Student: The target is damage-inducible protein CinA from Acetobacteraceae.

Target sequence: MRDNDIAVLAGQVLEHFRSLGRRLLTVESCTGGLISAALSDIPGSSDVLEGGFVTYSNVLKRSAVSVPEAVLLQYGAVSLQTAQAMAQGGLLNALDADVAISVTGIAGPDGGSDAKPVGTVCFGLACRTAAPILVQCHFTGDRTNIRSQAVQHALQMLLSI

Starting minibinder sequence: MTDEELVEYLKNKAKKEGIRKSKIFDIGISPKEGLLIDLRFAPDEQVEKFIKFAIEKYRERNR

Modelled complex:
């Protein structure tokens, strides 16, 4: 999916959330703020986008979005459990947000293992009054391709609620 | 519909759509984790449509 597709998806997410009357928070690790950037690049995004956390390190996941240390120790930073905790912790730490999307993964070229190869990316979607939705994907390509695919998938998940 | 029934329904829906078992590693529902979808590969357009359907169905059941 191309960069033009990300801009289209971002615009659709903003219009969708406007129609819902809901505010959106991002909690990003491997995407480094690219989801929030894609959304904020669209004029009028402040109607919807509350903001975001870029919790690149485990310490910041713990301190900024209250990810439990036990979750990081047991499942690792790249796991559905950590993605869930990032999204839920984001909502705990951003009172005006209604929905949080989290992304944590291995964009490479290093950092992969047999169990979690490069391209492994976990997504969490949290709403205050609903159970979470968790997705794990295995993207291909280089670091830029993996991050771009992760942004696109996050935006697609947001269009599903 | 129970969590187990909905998981089976979603797995059968994926099969009916022609999404091969090899593309989706697991689908699960639990009170703690909500809806979980673990893919073996990057989702193509067909798999993204399925994920959207699964999320919508799960949210409908839980209303």
């Amino acid at each position: 999916m191309r960069d033009n597709d990300i801009a289209v998806l971002a615009g659709q997410v903003l219009e969708h959330f406007r129609s819902l009357g809901r505010r959106l928070l991002t909690v990003e690790s491997c995407t480094g703020g690219l989801i929030s950037a894609a959304l904020s690049d669209i004029p009028g995004s402040s109607d919807v986008l509350e903001g975001g956390f870029v919790t690149y390190s485990n310490v910041l996941k713990r301190s900024a979005v209250s990810v439990p240390e036990a979750v990081l120790l047991q499942y690792g930073a790249v796991s559905l459990q950590t993605a869930q905790a990032m999204a839920q912790g984001g909502l705990l730490n951003a009172l005006d947000a209604d929905v949080a999307i989290s992304v944590t993964g291995i964009a490479g070229p290093d950092g992969g293992s047999d169990a979690k190869p490069v391209g492994t990316v976990c997504f969490g979607l949290a709403c205050r009054t609903a159970a979470p939705i968790l997705v794990q994907c295995h993207f291909t390509g280089d670091r830029t391709n993996i991050r771009s695919q992760a942004v696109q998938h996050a935006l697609q998940m947001l269009l599903s609620i | 519909m129970t969590d187990e029934e909905l998981v089976e329904y979603l797995k059968n829906k994926a099969k009916k759509e022609g999404i091969r078992k090899s593309k989706i590693f697991d689908i699960g529902i639990s009170p703690k984790e909500g809806l979980l979808i673990d893919l073996r590969f990057a989702p193509d357009e067909q798999v993204e449509k399925f994920i959207k359907f699964a999320i919508e169905k799960y949210r409908e059941r839980n209303r």

Tutor: All the structures and binding effects we discuss are computed predictions, not experimental measurements.

Student: What does the first trial, D38S in the binder, do?

Tutor: Predicted affinity is far lower than for the starting design, which remains the current lead. D38, on the binder's second strand, rests against the target's Q136. With serine, no reliable bound arrangement emerges, so we can only infer that aspartate's extra reach or charge matters.

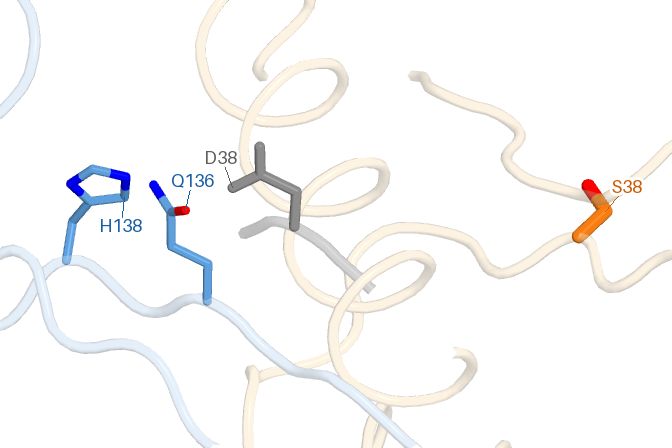
D38S overlaid on the earlier pose, with the old side chain in gray, the new one in orange, and target residues Q136 and H138 in blue. Dashes in these pictures mark polar contacts in a single prediction; the discussion ignores those that don't recur across predictions.

Student: What about G34I, on the same strand?

Tutor: It is predicted to bind much more weakly. G34 only grazes the target's loop residues A131 and P132, and the variant cannot be placed with confidence. Glycine has no side chain, so a branched one may need more room than is available.

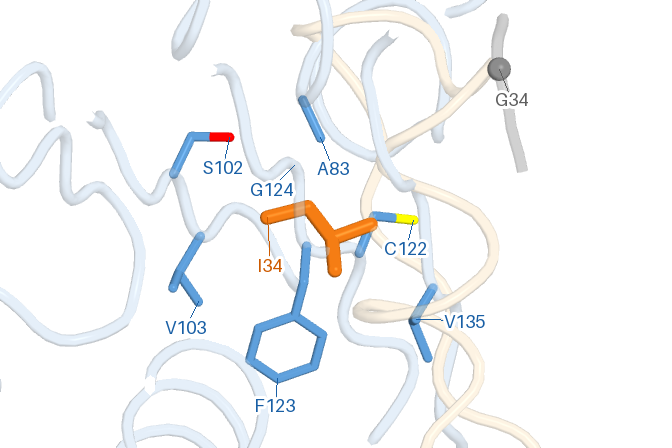
G34I overlaid on the earlier pose, with target residues including C122, F123 and V135.

Student: And L35F, one position along?

Tutor: Predicted binding is greatly reduced. L35 forms backbone hydrogen bonds with the target's P132 and L134 and lies against its I133. Phenylalanine is also hydrophobic, but leaves the binder's position uncertain. Its rigid ring may fit poorly where leucine sits.

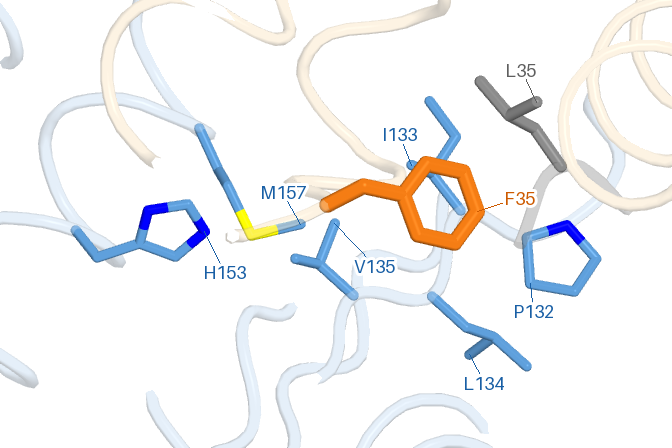
L35F overlaid on the earlier pose, with target residues including P132, I133 and L134.

Student: How does the binder fare with E33A?

Tutor: Predicted affinity decreases sharply. E33, also on the second strand, leans on the target's L134, and the alanine variant has no dependable docking. Although glutamate ends in a charge, its carbon stem can cover a hydrophobic neighbour, and alanine may be too short for that.

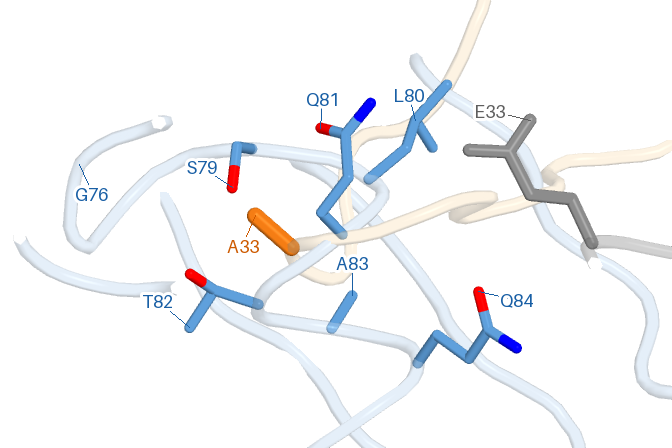
E33A overlaid on the earlier pose, with target residues including L80, Q81 and Q84.

Student: Back at the binder's glycine, what does G34M do?

Tutor: Predicted affinity is much lower. Methionine is unbranched and flexible, yet glycine's light contact with the target's A131 and P132 again gives way to an uncertain placement. That suggests branching alone is not the problem.

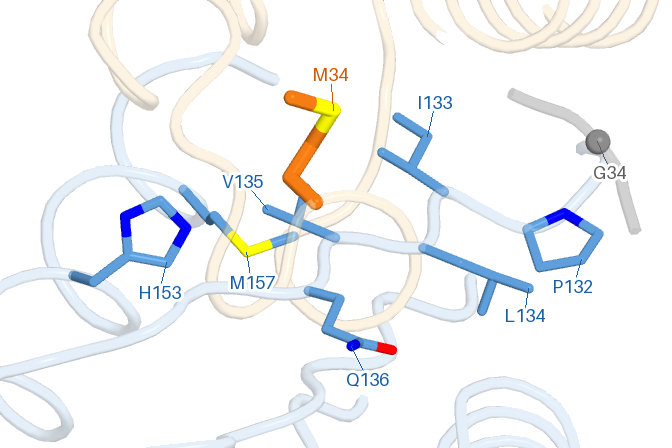
G34M overlaid on the earlier pose, with target residues including P132, I133 and L134.

Student: And methionine next door, L35M?

Tutor: This variant is predicted to bind far more weakly. Leucine's backbone bonds and its contact with the target's I133 have no trustworthy counterpart in the new model. Since two hydrophobic replacements both fare badly, leucine's particular shape probably matters.

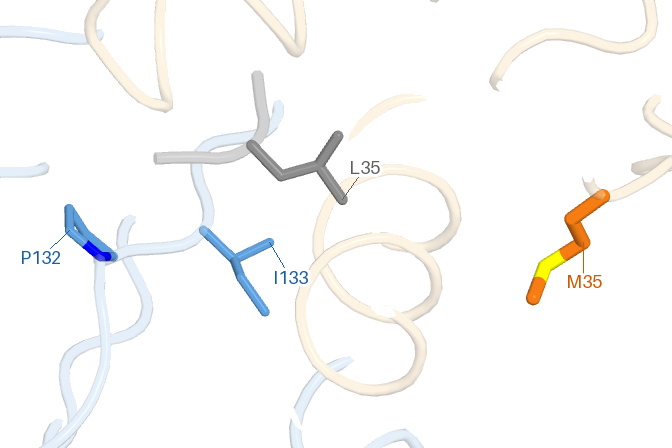
L35M overlaid on the earlier pose, with target residues P132 and I133.

Student: What happens with G34F?

Tutor: Predicted binding is strongly reduced. A ring replaces the glycine that skims the target's A131 and P132, and no convincing complex results. Three large side chains of different shapes now give the same outcome, so this position may need glycine's smallness or its backbone freedom.

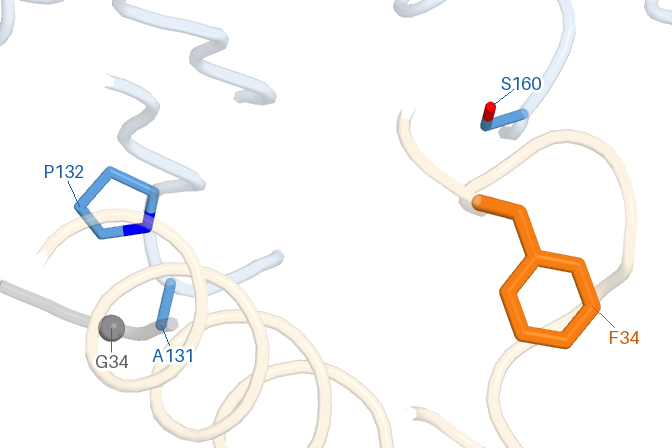
G34F overlaid on the earlier pose, with target residues A131, P132 and S160.

Student: What does the swap D38Y do to the binder?

Tutor: Predicted affinity decreases steeply. Aspartate touches the target's Q136, whereas the tyrosine variant is too uncertainly placed for its contacts to be read. Both a smaller and a larger neutral residue do poorly, which hints that aspartate's charge or geometry is useful.

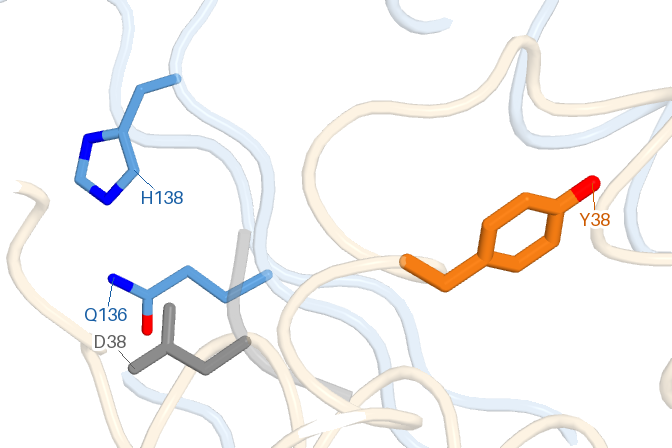
D38Y overlaid on the earlier pose, with target residues Q136 and H138.

Student: And I37F, just before it?

Tutor: It is predicted to bind much more weakly, so the starting design is still the current lead. I37 hydrogen-bonds backbone to backbone with the target's L134 and Q136, as neighbouring strands do in a sheet. With phenylalanine there is no well-defined binding mode. A ring could make the same backbone bonds in principle, but its bulk may keep the strands from aligning.

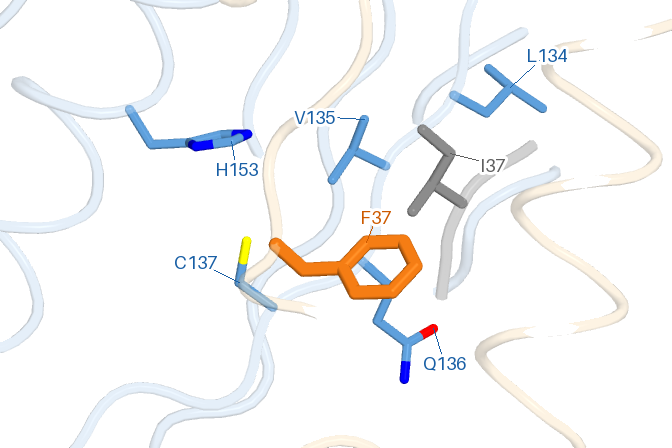
I37F overlaid on the earlier pose, with target residues including L134, V135 and Q136.

Student: What about L36V, in the same stretch?

Tutor: Predicted affinity is far higher, and this variant becomes the current lead. Leucine touches L80 on a target helix, while the shorter valine lies against L134 on the target strand. The binder's loop residue F41 also gains a backbone hydrogen bond with the target's H138. Valine branches close to the backbone and favors extended strands, so it plausibly steadies the pairing.

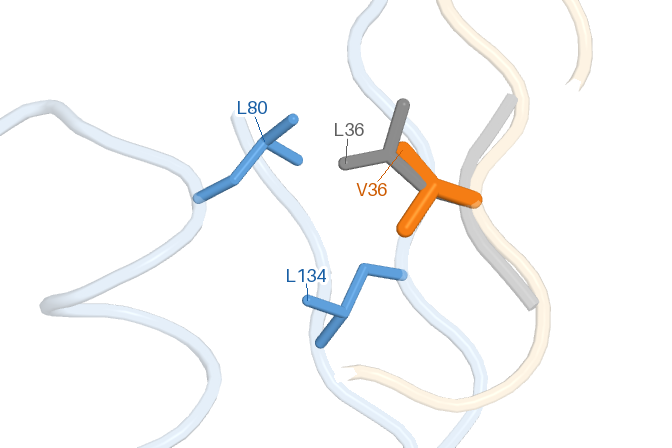
L36V, with target residues L80 and L134.

Student: With V36 carried forward, what does K52Y do?

Tutor: Predicted binding is greatly reduced relative to the current lead. K52, on the binder's second helix, hydrogen-bonds to the backbone of the target's L159 and touches S160. Tyrosine instead bonds to the target's H153 and lies against that residue and Q156. The binder's E48 loses its contacts with those same two residues, and F41 loses its backbone bond. The binder's I51 and I55 gain contacts with the target's H153 and M157, respectively, but tyrosine seems to displace more than it adds.

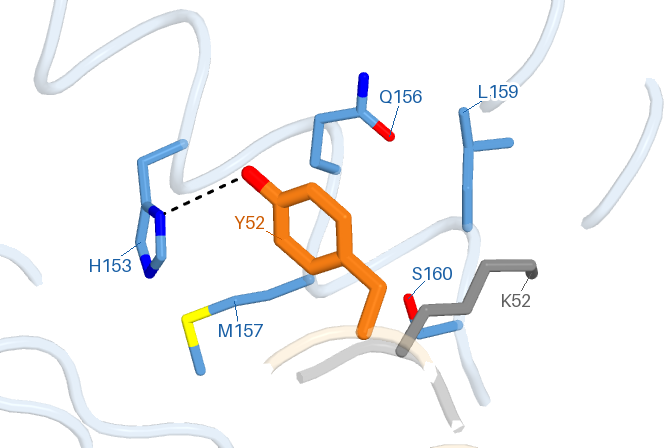
K52Y, with target residues H153, Q156, M157, L159 and S160.

Student: Returning to the binder's strand, how does L39F fare?

Tutor: Predicted affinity is much lower. The backbone bond to the target's Q136 survives, but leucine's contact with C137 disappears, while the binder's I51 picks up one with the target's H153. Keeping the backbone bond is apparently not enough without a side chain that fits.

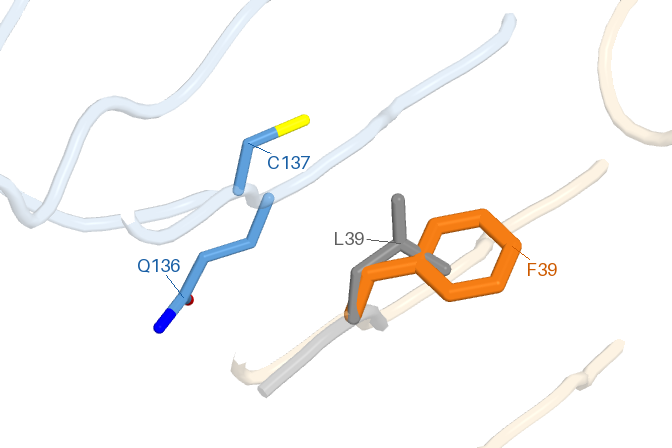
L39F, with target residues Q136 and C137.

Student: What if the valine is swapped, in V36E?

Tutor: That variant is predicted to bind far more weakly. Valine's contact with the target's L134 gives way to a complex that cannot be modelled reliably. Glutamate is charged and less inclined to form strands, so it probably suits this spot less well than a compact hydrophobic residue.

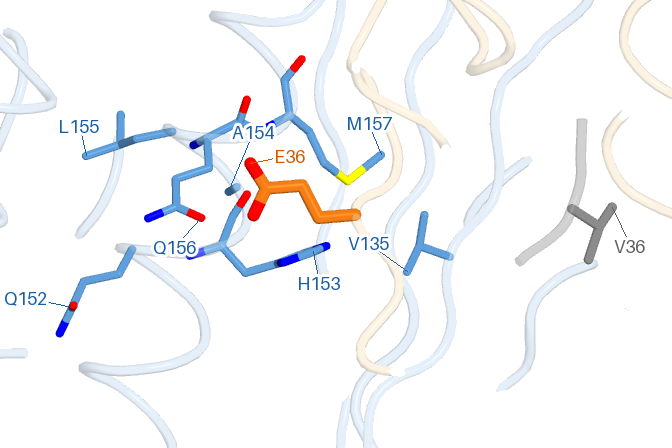
V36E overlaid on the earlier pose, with target residues including V135, H153 and Q156.

Student: And I51W, on the binder's second helix?

Tutor: Predicted affinity decreases greatly. I51 only brushes the target's H153, and with tryptophan the bound arrangement becomes doubtful. A light contact need not mean spare room, and so large a ring may crowd the interface or the binder's own core.

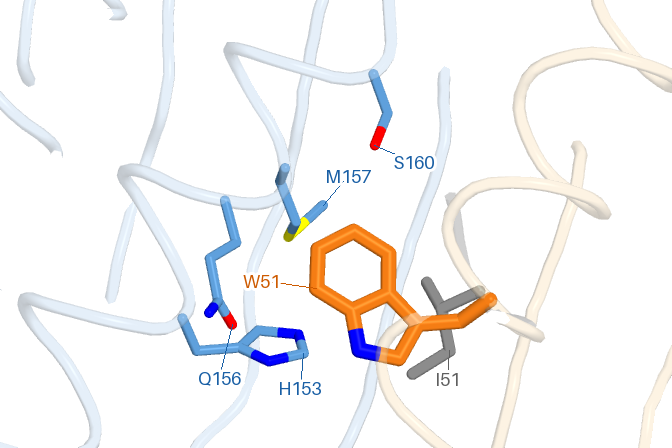
I51W, with target residues H153, Q156, M157 and S160.

Student: What does D38Y do now that V36 is present?

Tutor: Predicted binding is again much reduced. Tyrosine meets the target's H153 instead of Q136, the binder shifts, and its F41 loses the backbone bond to the target's H138. The new contact seems to come at the expense of the overall alignment.

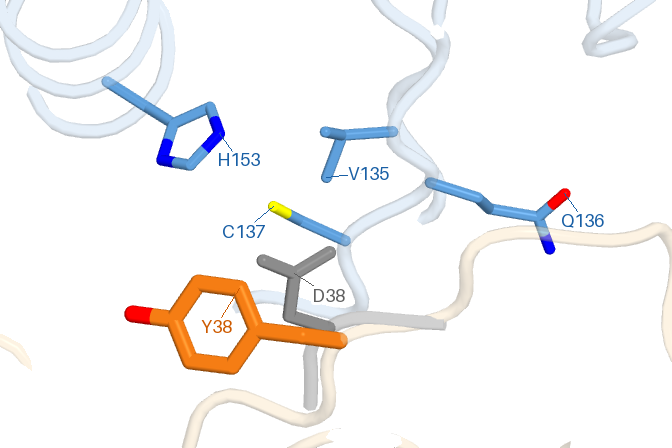
D38Y with the old binder overlaid on the new pose, and target residues V135, Q136, C137 and H153.

Student: What about that loop residue itself, with F41L?

Tutor: Predicted binding is essentially unchanged, and the current lead keeps F41. Where phenylalanine has a backbone bond to the target's H138, leucine only skims C137 and H138. The binder's R59 also loses a contact with the target's I133. Neither those contacts nor the ring appears essential.

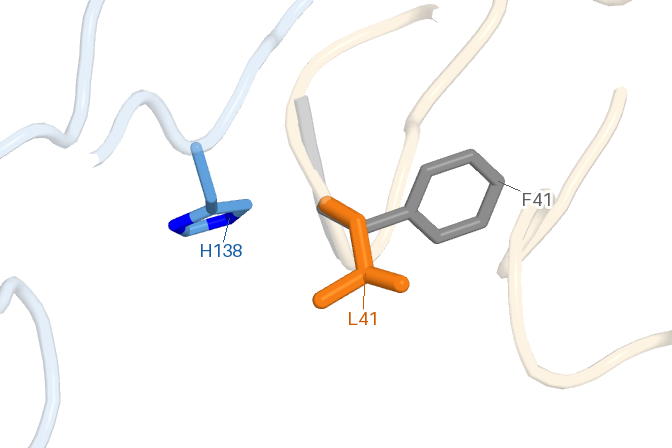
F41L, with target residue H138.

Student: How does the binder respond to the charge reversal R20D?

Tutor: It is predicted to bind more tightly, and R20D joins L36V in the current lead. Neither arginine nor aspartate at this loop position makes a lasting contact with the target, so the contacts do not explain the gain. An effect on overall charge or loop shape is possible.

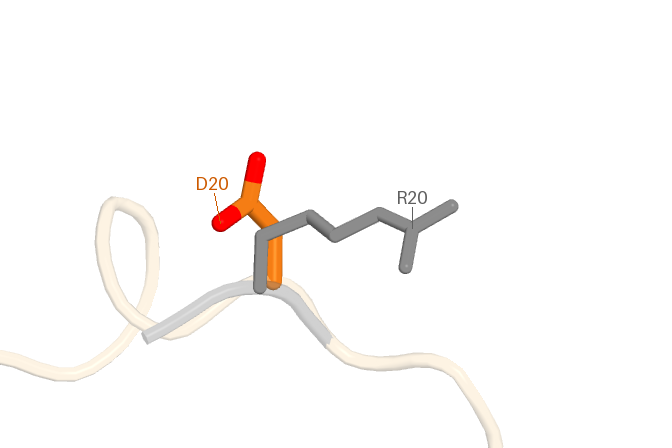
R20D, with no target residue close enough to be drawn.

Student: And D38Y with both V36 and D20 in place?

Tutor: Predicted affinity is far lower, so D38 stays. The binder sits differently on the target, with tyrosine against the target's V135 in place of aspartate against Q136. Tyrosine does poorly in three backgrounds, which suggests a mismatch at the position itself.

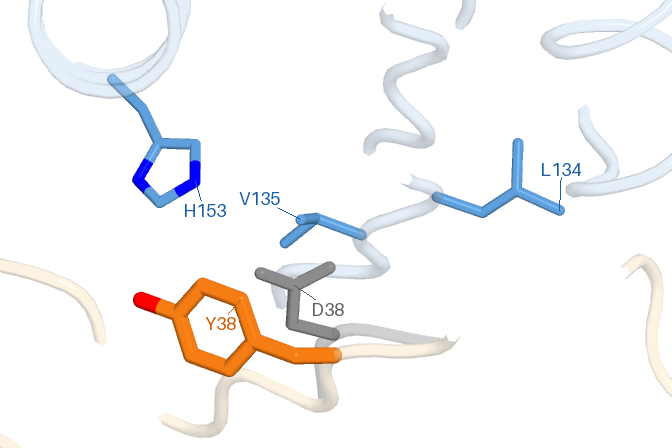
D38Y with the old binder overlaid on the new pose, and target residues L134, V135 and H153.

Student: Which design ranks highest overall?

Tutor: The one carrying L36V and R20D. It is predicted to bind far more tightly than the start, and its interface is modelled with confidence.

Its sequence is: MTDEELVEYLKNKAKKEGIDKSKIFDIGISPKEGLVIDLRFAPDEQVEKFIKFAIEKYRERNR

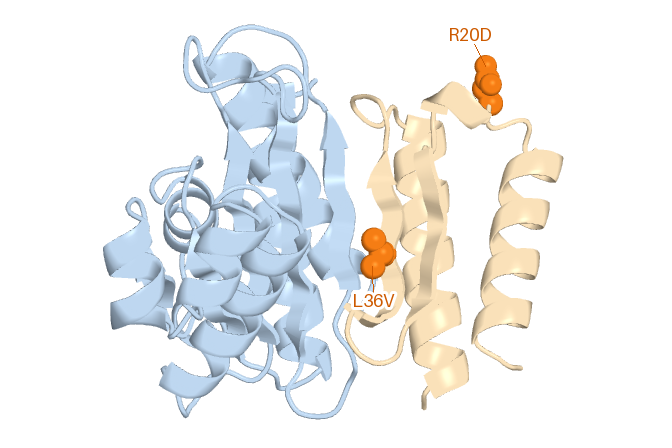
The whole final complex, with the target in pale blue, the binder in pale orange, and the side chains from R20D and L36V as orange spheres.

Student: What does this target want from a binder?

Tutor: The predictions favor a strand that pairs with the target's backbone from P132 to H138, through binder residues L35, I37 and L39 and the loop residue A42. They favor keeping leucine at 35 and 39, isoleucine at 37 and glycine at 34. Binder position 36 does best with a compact, hydrophobic valine, which joins E33 against the target's L134, and position 38 with aspartate beside the target's Q136.

The binder's helix supplies a second patch in the model, with E48 bonding to the target's H153, K52 reaching the backbone of its L159, and hydrophobic I55 lying against its I133 and S160. Binder position 41 tolerates leucine, and aspartate is favored over arginine at 20 for reasons that remain unclear.

The predictions argue against trimming the binder's E33 or D38, putting glutamate at 36, or placing large side chains at 34. They also disfavor every aromatic swap tried along the strand and at helix positions 51 and 52, which suggests that this surface rewards close fit more than added bulk.